# Side-chain swaps in a nanobody against RelE

The target was the bacterial mRNA interferase RelE.

Target sequence: MGYTIKFSAHAARSFRKLPRQIQVRLYAAIEPLKDDPRLPGSEKLKGSNNAYRVRVGDYRVLYEIMDDELVVYIIETGHRREVYRS

Starting nanobody, numbered sequentially like the target: DVQLVESGGGLVQPGGSLRLSCAASGFTSDIYTMGWFRQAPGKEREFIGAIFVKINAPYYEVSEKGRFTISRDNSKNTLYLQMNSLRPEDTAVYYCAADTDGSPDGDYDYWGQGTLVTVSS

Computed backbone of the complex, before any changes:
Amino acid sequence: MGYTIKFSAHAARSFRKLPRQIQVRLYAAIEPLKDDPRLPGSEKLKGSNNAYRVRVGDYRVLYEIMDDELVVYIIETGHRREVYRS
Amino acid sequence: DVQLVESGGGLVQPGGSLRLSCAASGFTSDIYTMGWFRQAPGKEREFIGAIFVKINAPYYEVSEKGRFTISRDNSKNTLYLQMNSLRPEDTAVYYCAADTDGSPDGDYDYWGQGTLVTVSS
Repeated sequence: MGYTIKFSAHAARSFRKLPRQIQVRLYAAIEPLKDDPRLPGSEKLKGSNNAYRVRVGDYRVLYEIMDDELVVYIIETGHRREVYRS
Repeated sequence: DVQLVESGGGLVQPGGSLRLSCAASGFTSDIYTMGWFRQAPGKEREFIGAIFVKINAPYYEVSEKGRFTISRDNSKNTLYLQMNSLRPEDTAVYYCAADTDGSPDGDYDYWGQGTLVTVSS
């Protein structure tokens, strides 16, 4: 019983602009979310219903967990200074 | 030689469904992104959505309303577009495209020949 990863259009655009080496590192952090979107390395964001963040060096991945649909929806990717918090 | 070959187009009535396929062959390097585009007569080519191949994660144009689903079979190197609740305005030639260079601004460097979808009552 696994989750499907989807990107918002905004997050996908930001992801494509990242250096290739960073994309590879982010892939390694995102892939395990398919099995457990609440891994110990993720943080639930304050003031949100179901938004989370995963940190990879100076980079962040923001996502929402949609348990009914079994979807992890990536809402932002990028450098920590450019990734917004809810 | 590098090829993208679309198939599955045809004539369908409004409200119907079609599943398009895009078979990729001859690629010697990794494909970063595969995507679907369409072009109706007299209109500009329109981005529908794409998939990040390595993690099998799709994304869609902001205006997409959930009638279309992109998926990919890694073992067959085939990209799919499932189209539901089709309308006459979905009539277009549908193109598969691949980005092998990882361009930040999203230029696709390989394109298929297209498959025609006609939605008519």

All structures described here, and every gain, loss or lack of change in binding, were computed rather than measured.

1. Asp30Asn, Tyr59Arg and Asp107Ser together were predicted to make the nanobody bind far more weakly, and it could no longer be placed reliably on RelE. In CDR2, Tyr59 had rested against target Phe7 and Ala12 and hydrogen-bonded to target Arg16, whereas the two aspartates had made little or no contact. An arginine at 59 may have been repelled by target Arg16, though no swap was tested alone. The starting sequence remained the working design.

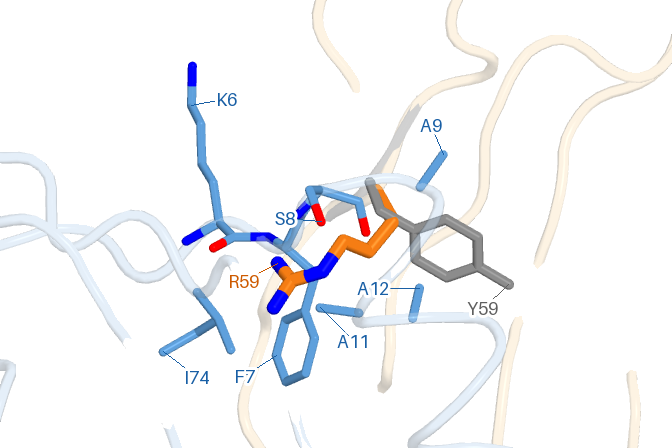
Tyr59Arg is shown with target Phe7, Ala9 and Ala12, the old side chain in gray, the new one in orange and the target residues in blue. Each close-up shows one of several predicted models, with close polar atoms joined by dashes; the text goes by what most predictions agree on, which may be fewer bonds.

2. The combination of Tyr32Leu, Thr33Val and Pro58Ile came out far behind in the prediction, gave no dependable complex and was dropped. In CDR1, Tyr32 had lain against target Arg20, and Thr33 had grazed target Arg16. In CDR2, Pro58 had touched target Lys6 and shared a backbone hydrogen bond with target Phe7. Disturbing either loop could have caused the loss.

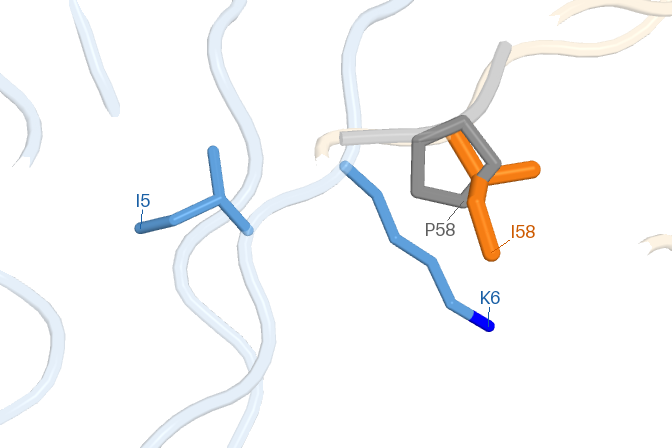
Pro58Ile is shown beside target Ile5 and Lys6.

3. With Phe52Tyr alone, predicted affinity fell steeply, and no binding orientation could be trusted. Phe52 of CDR2 had nestled among target Phe7, Ala12, Phe15 and Arg16. Tyrosine adds only a hydroxyl, so this largely nonpolar pocket probably lacked room for it or a partner to bond with it. Phenylalanine stayed.

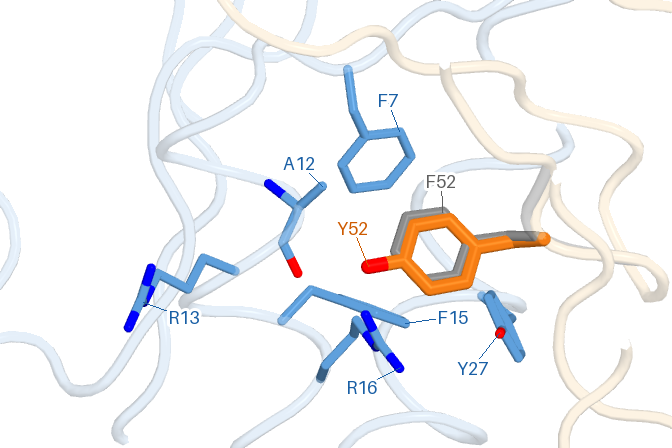
Phe52Tyr appears among target Phe7, Ala12, Phe15 and Arg16.

4. Lys54Ile, in CDR2, left predicted binding about the same and was not adopted. Both side chains leaned on target Tyr27, suggesting that this contact used the hydrocarbon portion of lysine more than its charge.

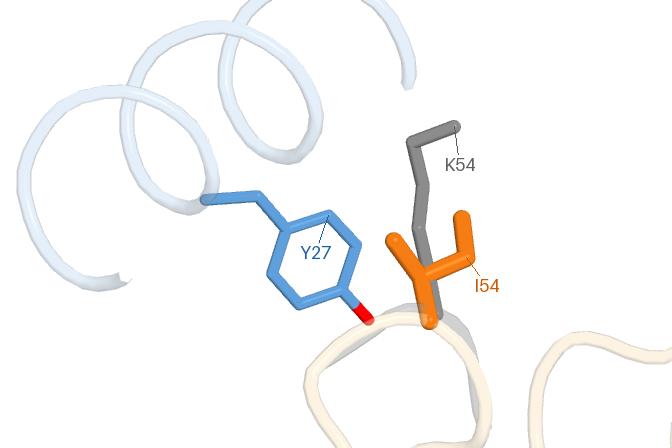
Lys54Ile is drawn with target Tyr27.

5. The predicted effect of Asp105Pro, in CDR3, was positive, and the swap entered the working design. The aspartate had lacked a stable partner, whereas proline settled against target Lys17. Elsewhere in the loop, Asp99 gained a salt bridge and Thr100 a backbone hydrogen bond to target Arg20, and Gly106 bonded backbone to backbone with target Arg16. Binder Tyr59 lost its hydrogen bond to target Arg16. Proline restricts backbone rotation and may have held CDR3 in a shape suited to this basic patch.

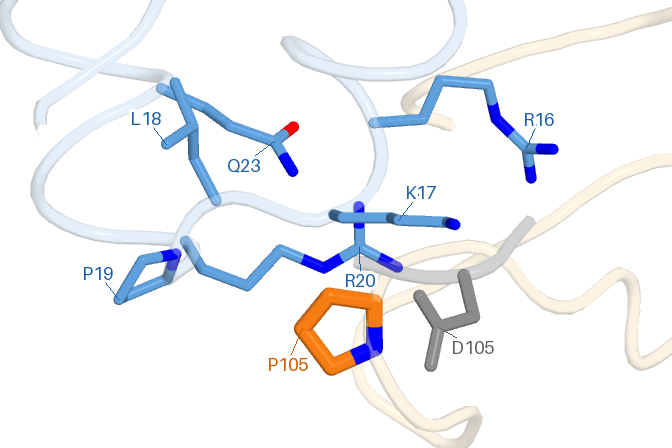
Asp105Pro is shown with target Arg16, Lys17 and Arg20.

6. A variant carrying Pro58Thr, Asp99Glu and Tyr108Phe was predicted to bind more tightly, and all three swaps were carried forward. Thr58 kept the backbone hydrogen bond with target Phe7 and added one with target Ile5, plausibly through the amide hydrogen that proline lacks. In CDR3, the longer Glu99 retained the salt bridges to target Arg16 and Arg20 and also lay along the latter, while Phe108 met target Arg16 as tyrosine had. Binder Ser103 gained a backbone hydrogen bond to target Arg20. This round alone could not apportion the credit.

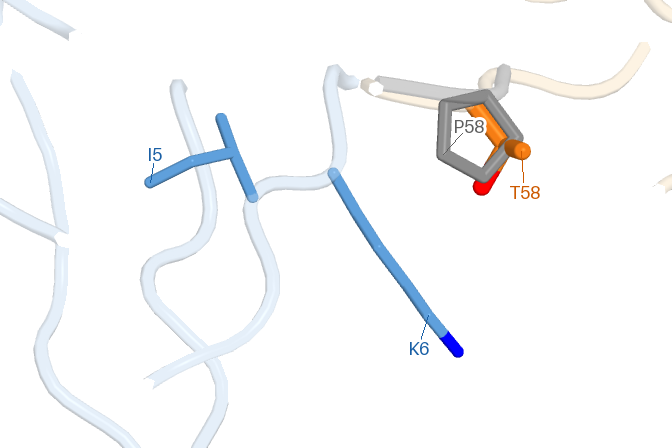
Pro58Thr appears next to target Ile5 and Lys6.

7. Lys54Pro sharply lowered predicted affinity and was discarded. The lysine's contact with target Tyr27 gave way to a glancing one with target Val24, and the nanobody shifted. Binder Phe52 left target Phe7, Ala12 and Phe15 for target Gln23, Val24 and Tyr27. In this sequence background, displacement of that ring from its pocket probably accounted for the loss.

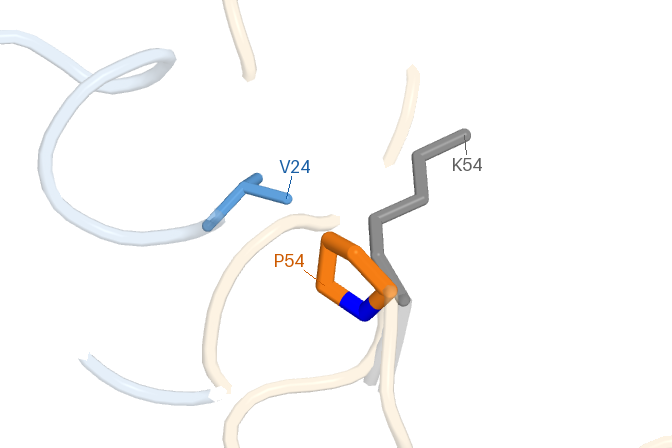
Lys54Pro is drawn with target Val24.

8. Lys54Trp came out far behind the working design in the prediction, so lysine was retained. The indole reached target Phe15, Gln23 and Val24 as well as Tyr27, but other contacts disappeared: binder Thr33 with target Arg16, binder Ala57 with target Ile5, and the backbone hydrogen bond from binder Ile55 to target Lys34. Accommodating the large ring may have unseated its neighbours.

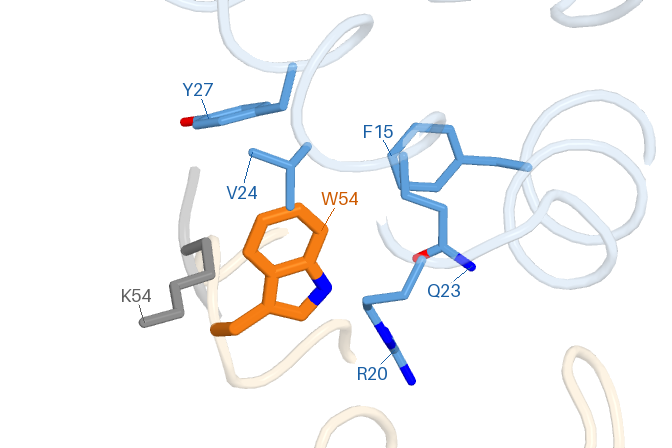
Lys54Trp is shown among target Phe15, Gln23, Val24 and Tyr27.

9. The reversal Thr58Pro had a negative predicted effect and was not kept. Proline touched target Lys6 and preserved the backbone bond with target Phe7, but gave up the one with target Ile5. By isolating position 58, this round indicated that threonine had contributed in round 6, most likely by pairing more fully with the target strand.

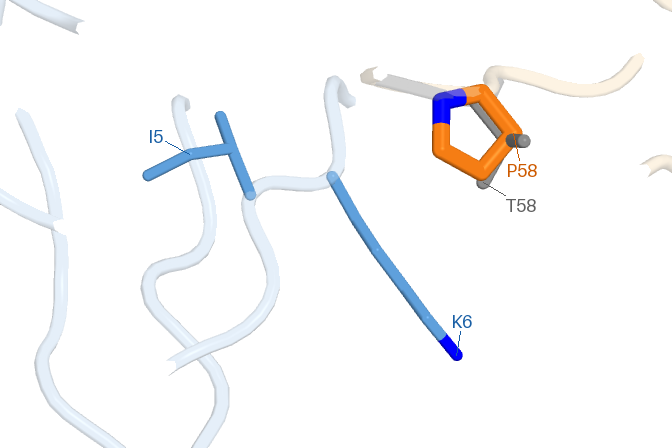
Thr58Pro appears beside target Ile5 and Lys6.

10. Predicted affinity rose with Tyr32Leu, which joined the working design. Tyrosine had contacted target Arg20 and Tyr27, and leucine kept only the arginine. Meanwhile binder Tyr59 recovered its hydrogen bond to target Arg16, and binder Pro105 reached target Arg20. The smaller side chain may have let the loops settle more closely. The loss in round 2 therefore probably reflected the accompanying swaps or the earlier background.

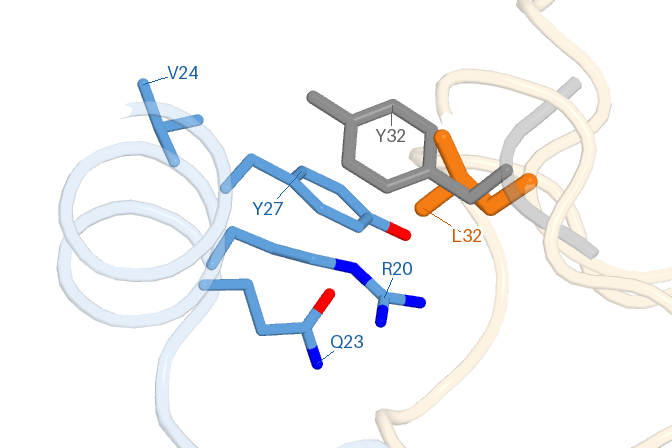
Tyr32Leu is shown with target Arg20, Gln23, Val24 and Tyr27.

11. Ser103Ala, in CDR3, was neutral in the prediction, and serine stayed. Either residue made the hydrogen bond to target Arg20 through its backbone, so the hydroxyl appeared dispensable.

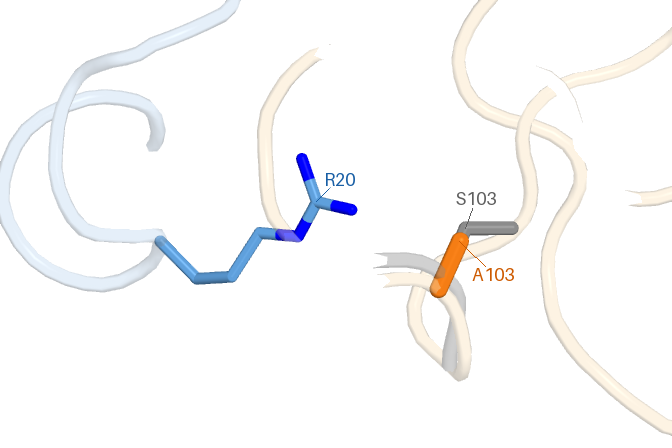
Ser103Ala is drawn with target Arg20.

12. With Asn56Ser, Asp101Leu and Asp107Glu, the nanobody was predicted to bind much more weakly, and the set was rejected. The original residues had been peripheral: Asn56 skimmed target Ile5 and Lys34, Asp101 target Arg20, and Asp107 target Arg16. The variant docked differently, with Leu101 against target Glu69, Glu107 just reaching target Ala9, and Ser56 without a lasting partner. The faint original contacts did not explain this rearrangement.

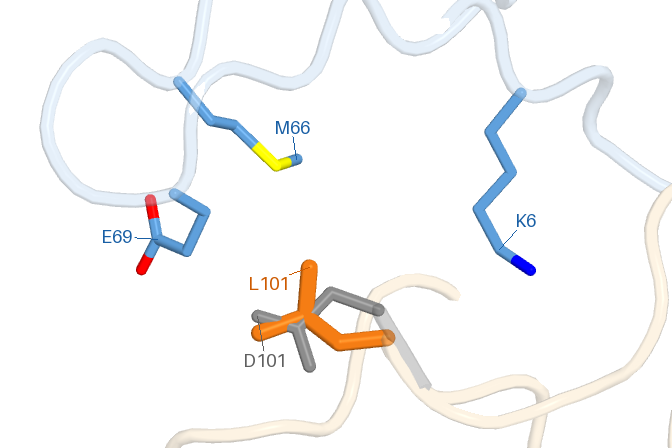
Asp101Leu appears with target Lys6, Met66 and Glu69.

13. Lys54Pro, Asp101Leu and Ser103Ala together came out level in the prediction, leaving the working design unchanged. Pro54 maintained contact with target Tyr27, Leu101 brushed target Arg20, and Ala103 kept the backbone bond to that arginine. Binder Phe52 additionally reached target Tyr27, while binder Thr33 lost its contact and Tyr59 its hydrogen bond with target Arg16. The damage from proline in round 7 thus seemed to depend on context, although the influence of Leu32 could not be separated from that of the two accompanying swaps.

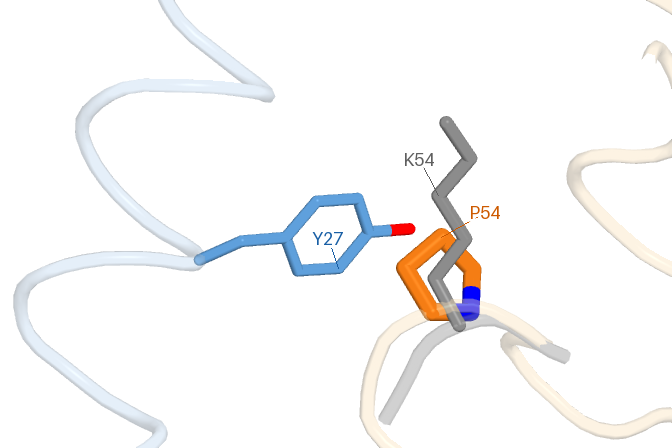
Lys54Pro is shown beside target Tyr27.

14. The predicted effect of Phe52Trp was strongly negative, with no credible bound arrangement, and the swap was dropped. Tryptophan is aromatic but bulkier than phenylalanine and carries a polar NH. Together with round 3, this suggested that the pocket formed by target Phe7, Ala12, Phe15 and Arg16 closely fitted a plain phenyl ring.

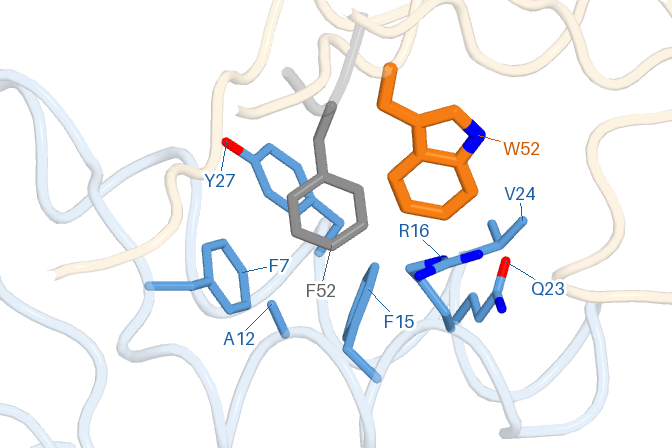
Phe52Trp is drawn among target Phe7, Ala12, Phe15, Arg16 and Val24.

15. Combining Phe52Trp with Glu99His and Thr100Phe made predicted affinity fall far below that of the working design, and none was kept. The complex was too uncertain to assign contacts. Histidine would remove the negative charge that had paired with target Arg16 and Arg20, and phenylalanine might disturb the backbone bond from position 100 to target Arg20. However, Trp52 alone had sufficed for a large loss, so their effects remained unknown.

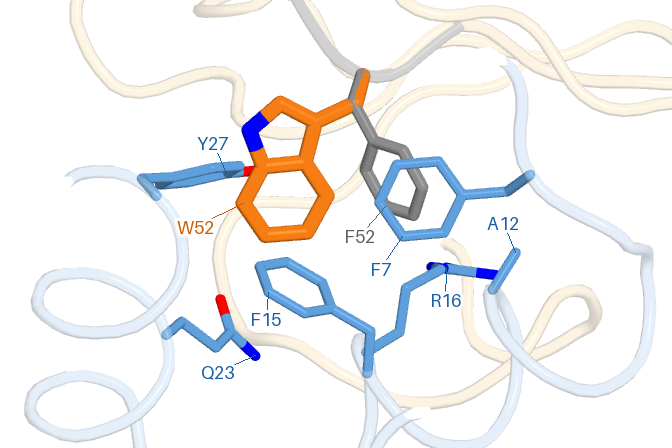
Phe52Trp appears with target Phe7, Ala12, Phe15 and Arg16.

16. Asp101Trp, in CDR3, came out far behind in the prediction and was not adopted. Aspartate had only grazed target Arg20, tryptophan found no consistent partner, and binder Thr33 lost contact with target Arg16. These small changes did not explain so large a drop. Since leucine had been tolerated here in round 13, bulk was a likelier cause than loss of charge.

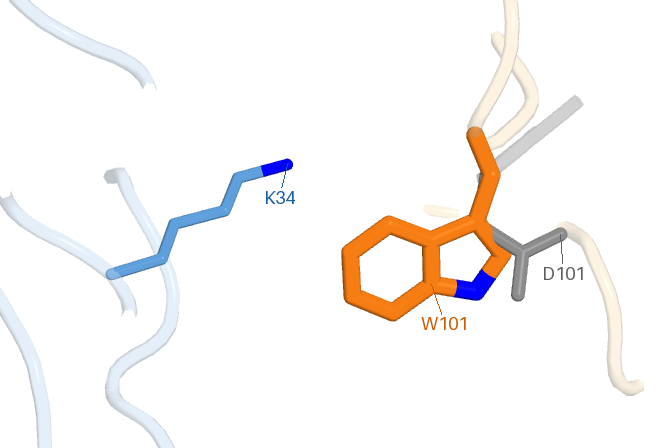
Asp101Trp is shown with target Lys34.

The best design overall was that of round 10, carrying Tyr32Leu, Pro58Thr, Asp99Glu, Asp105Pro and Tyr108Phe. It was predicted to bind far more tightly than the starting nanobody, with a confidently modelled interface.

Final sequence: DVQLVESGGGLVQPGGSLRLSCAASGFTSDILTMGWFRQAPGKEREFIGAIFVKINATYYEVSEKGRFTISRDNSKNTLYLQMNSLRPEDTAVYYCAAETDGSPPGDFDYWGQGTLVTVSS

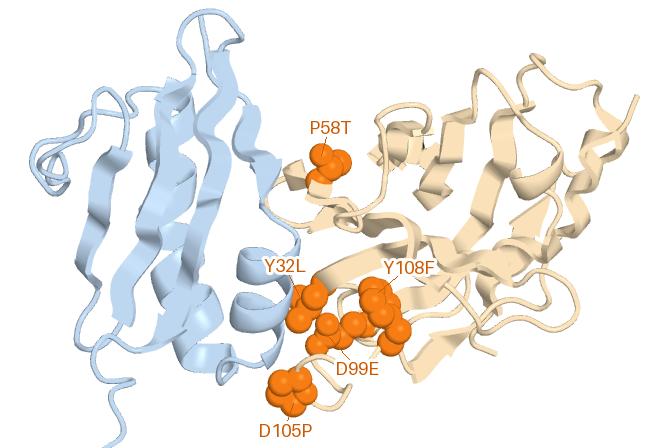
The whole final complex is shown with RelE in pale blue, the nanobody in pale orange and the side chains that differ from the start as orange spheres.

Against RelE, the predictions favored a nonpolar CDR2 surface centered on phenylalanine at 52, seated among target Phe7, Ala12, Phe15 and Arg16. Binder Ile55, Ala57 and Tyr59 also covered target Phe7, though none was varied alone. Threonine was preferred to proline at 58, apparently for backbone pairing with the target strand, although only its bond with target Phe7 persisted in the final model. Position 54 accepted lysine or isoleucine against target Tyr27.

At the basic patch of target Arg16, Lys17 and Arg20, the favored design offered an acidic residue at 99 to bridge both arginines, proline at 105, leucine at 32, an aromatic ring at 108, and backbone hydrogen bonds from 100, 103 and 106. Framework Glu61 added a salt bridge to target Arg13. The predictions argued against tyrosine or tryptophan at 52 and tryptophan at 54 or 101, and they tolerated proline at 54 in only one of two settings.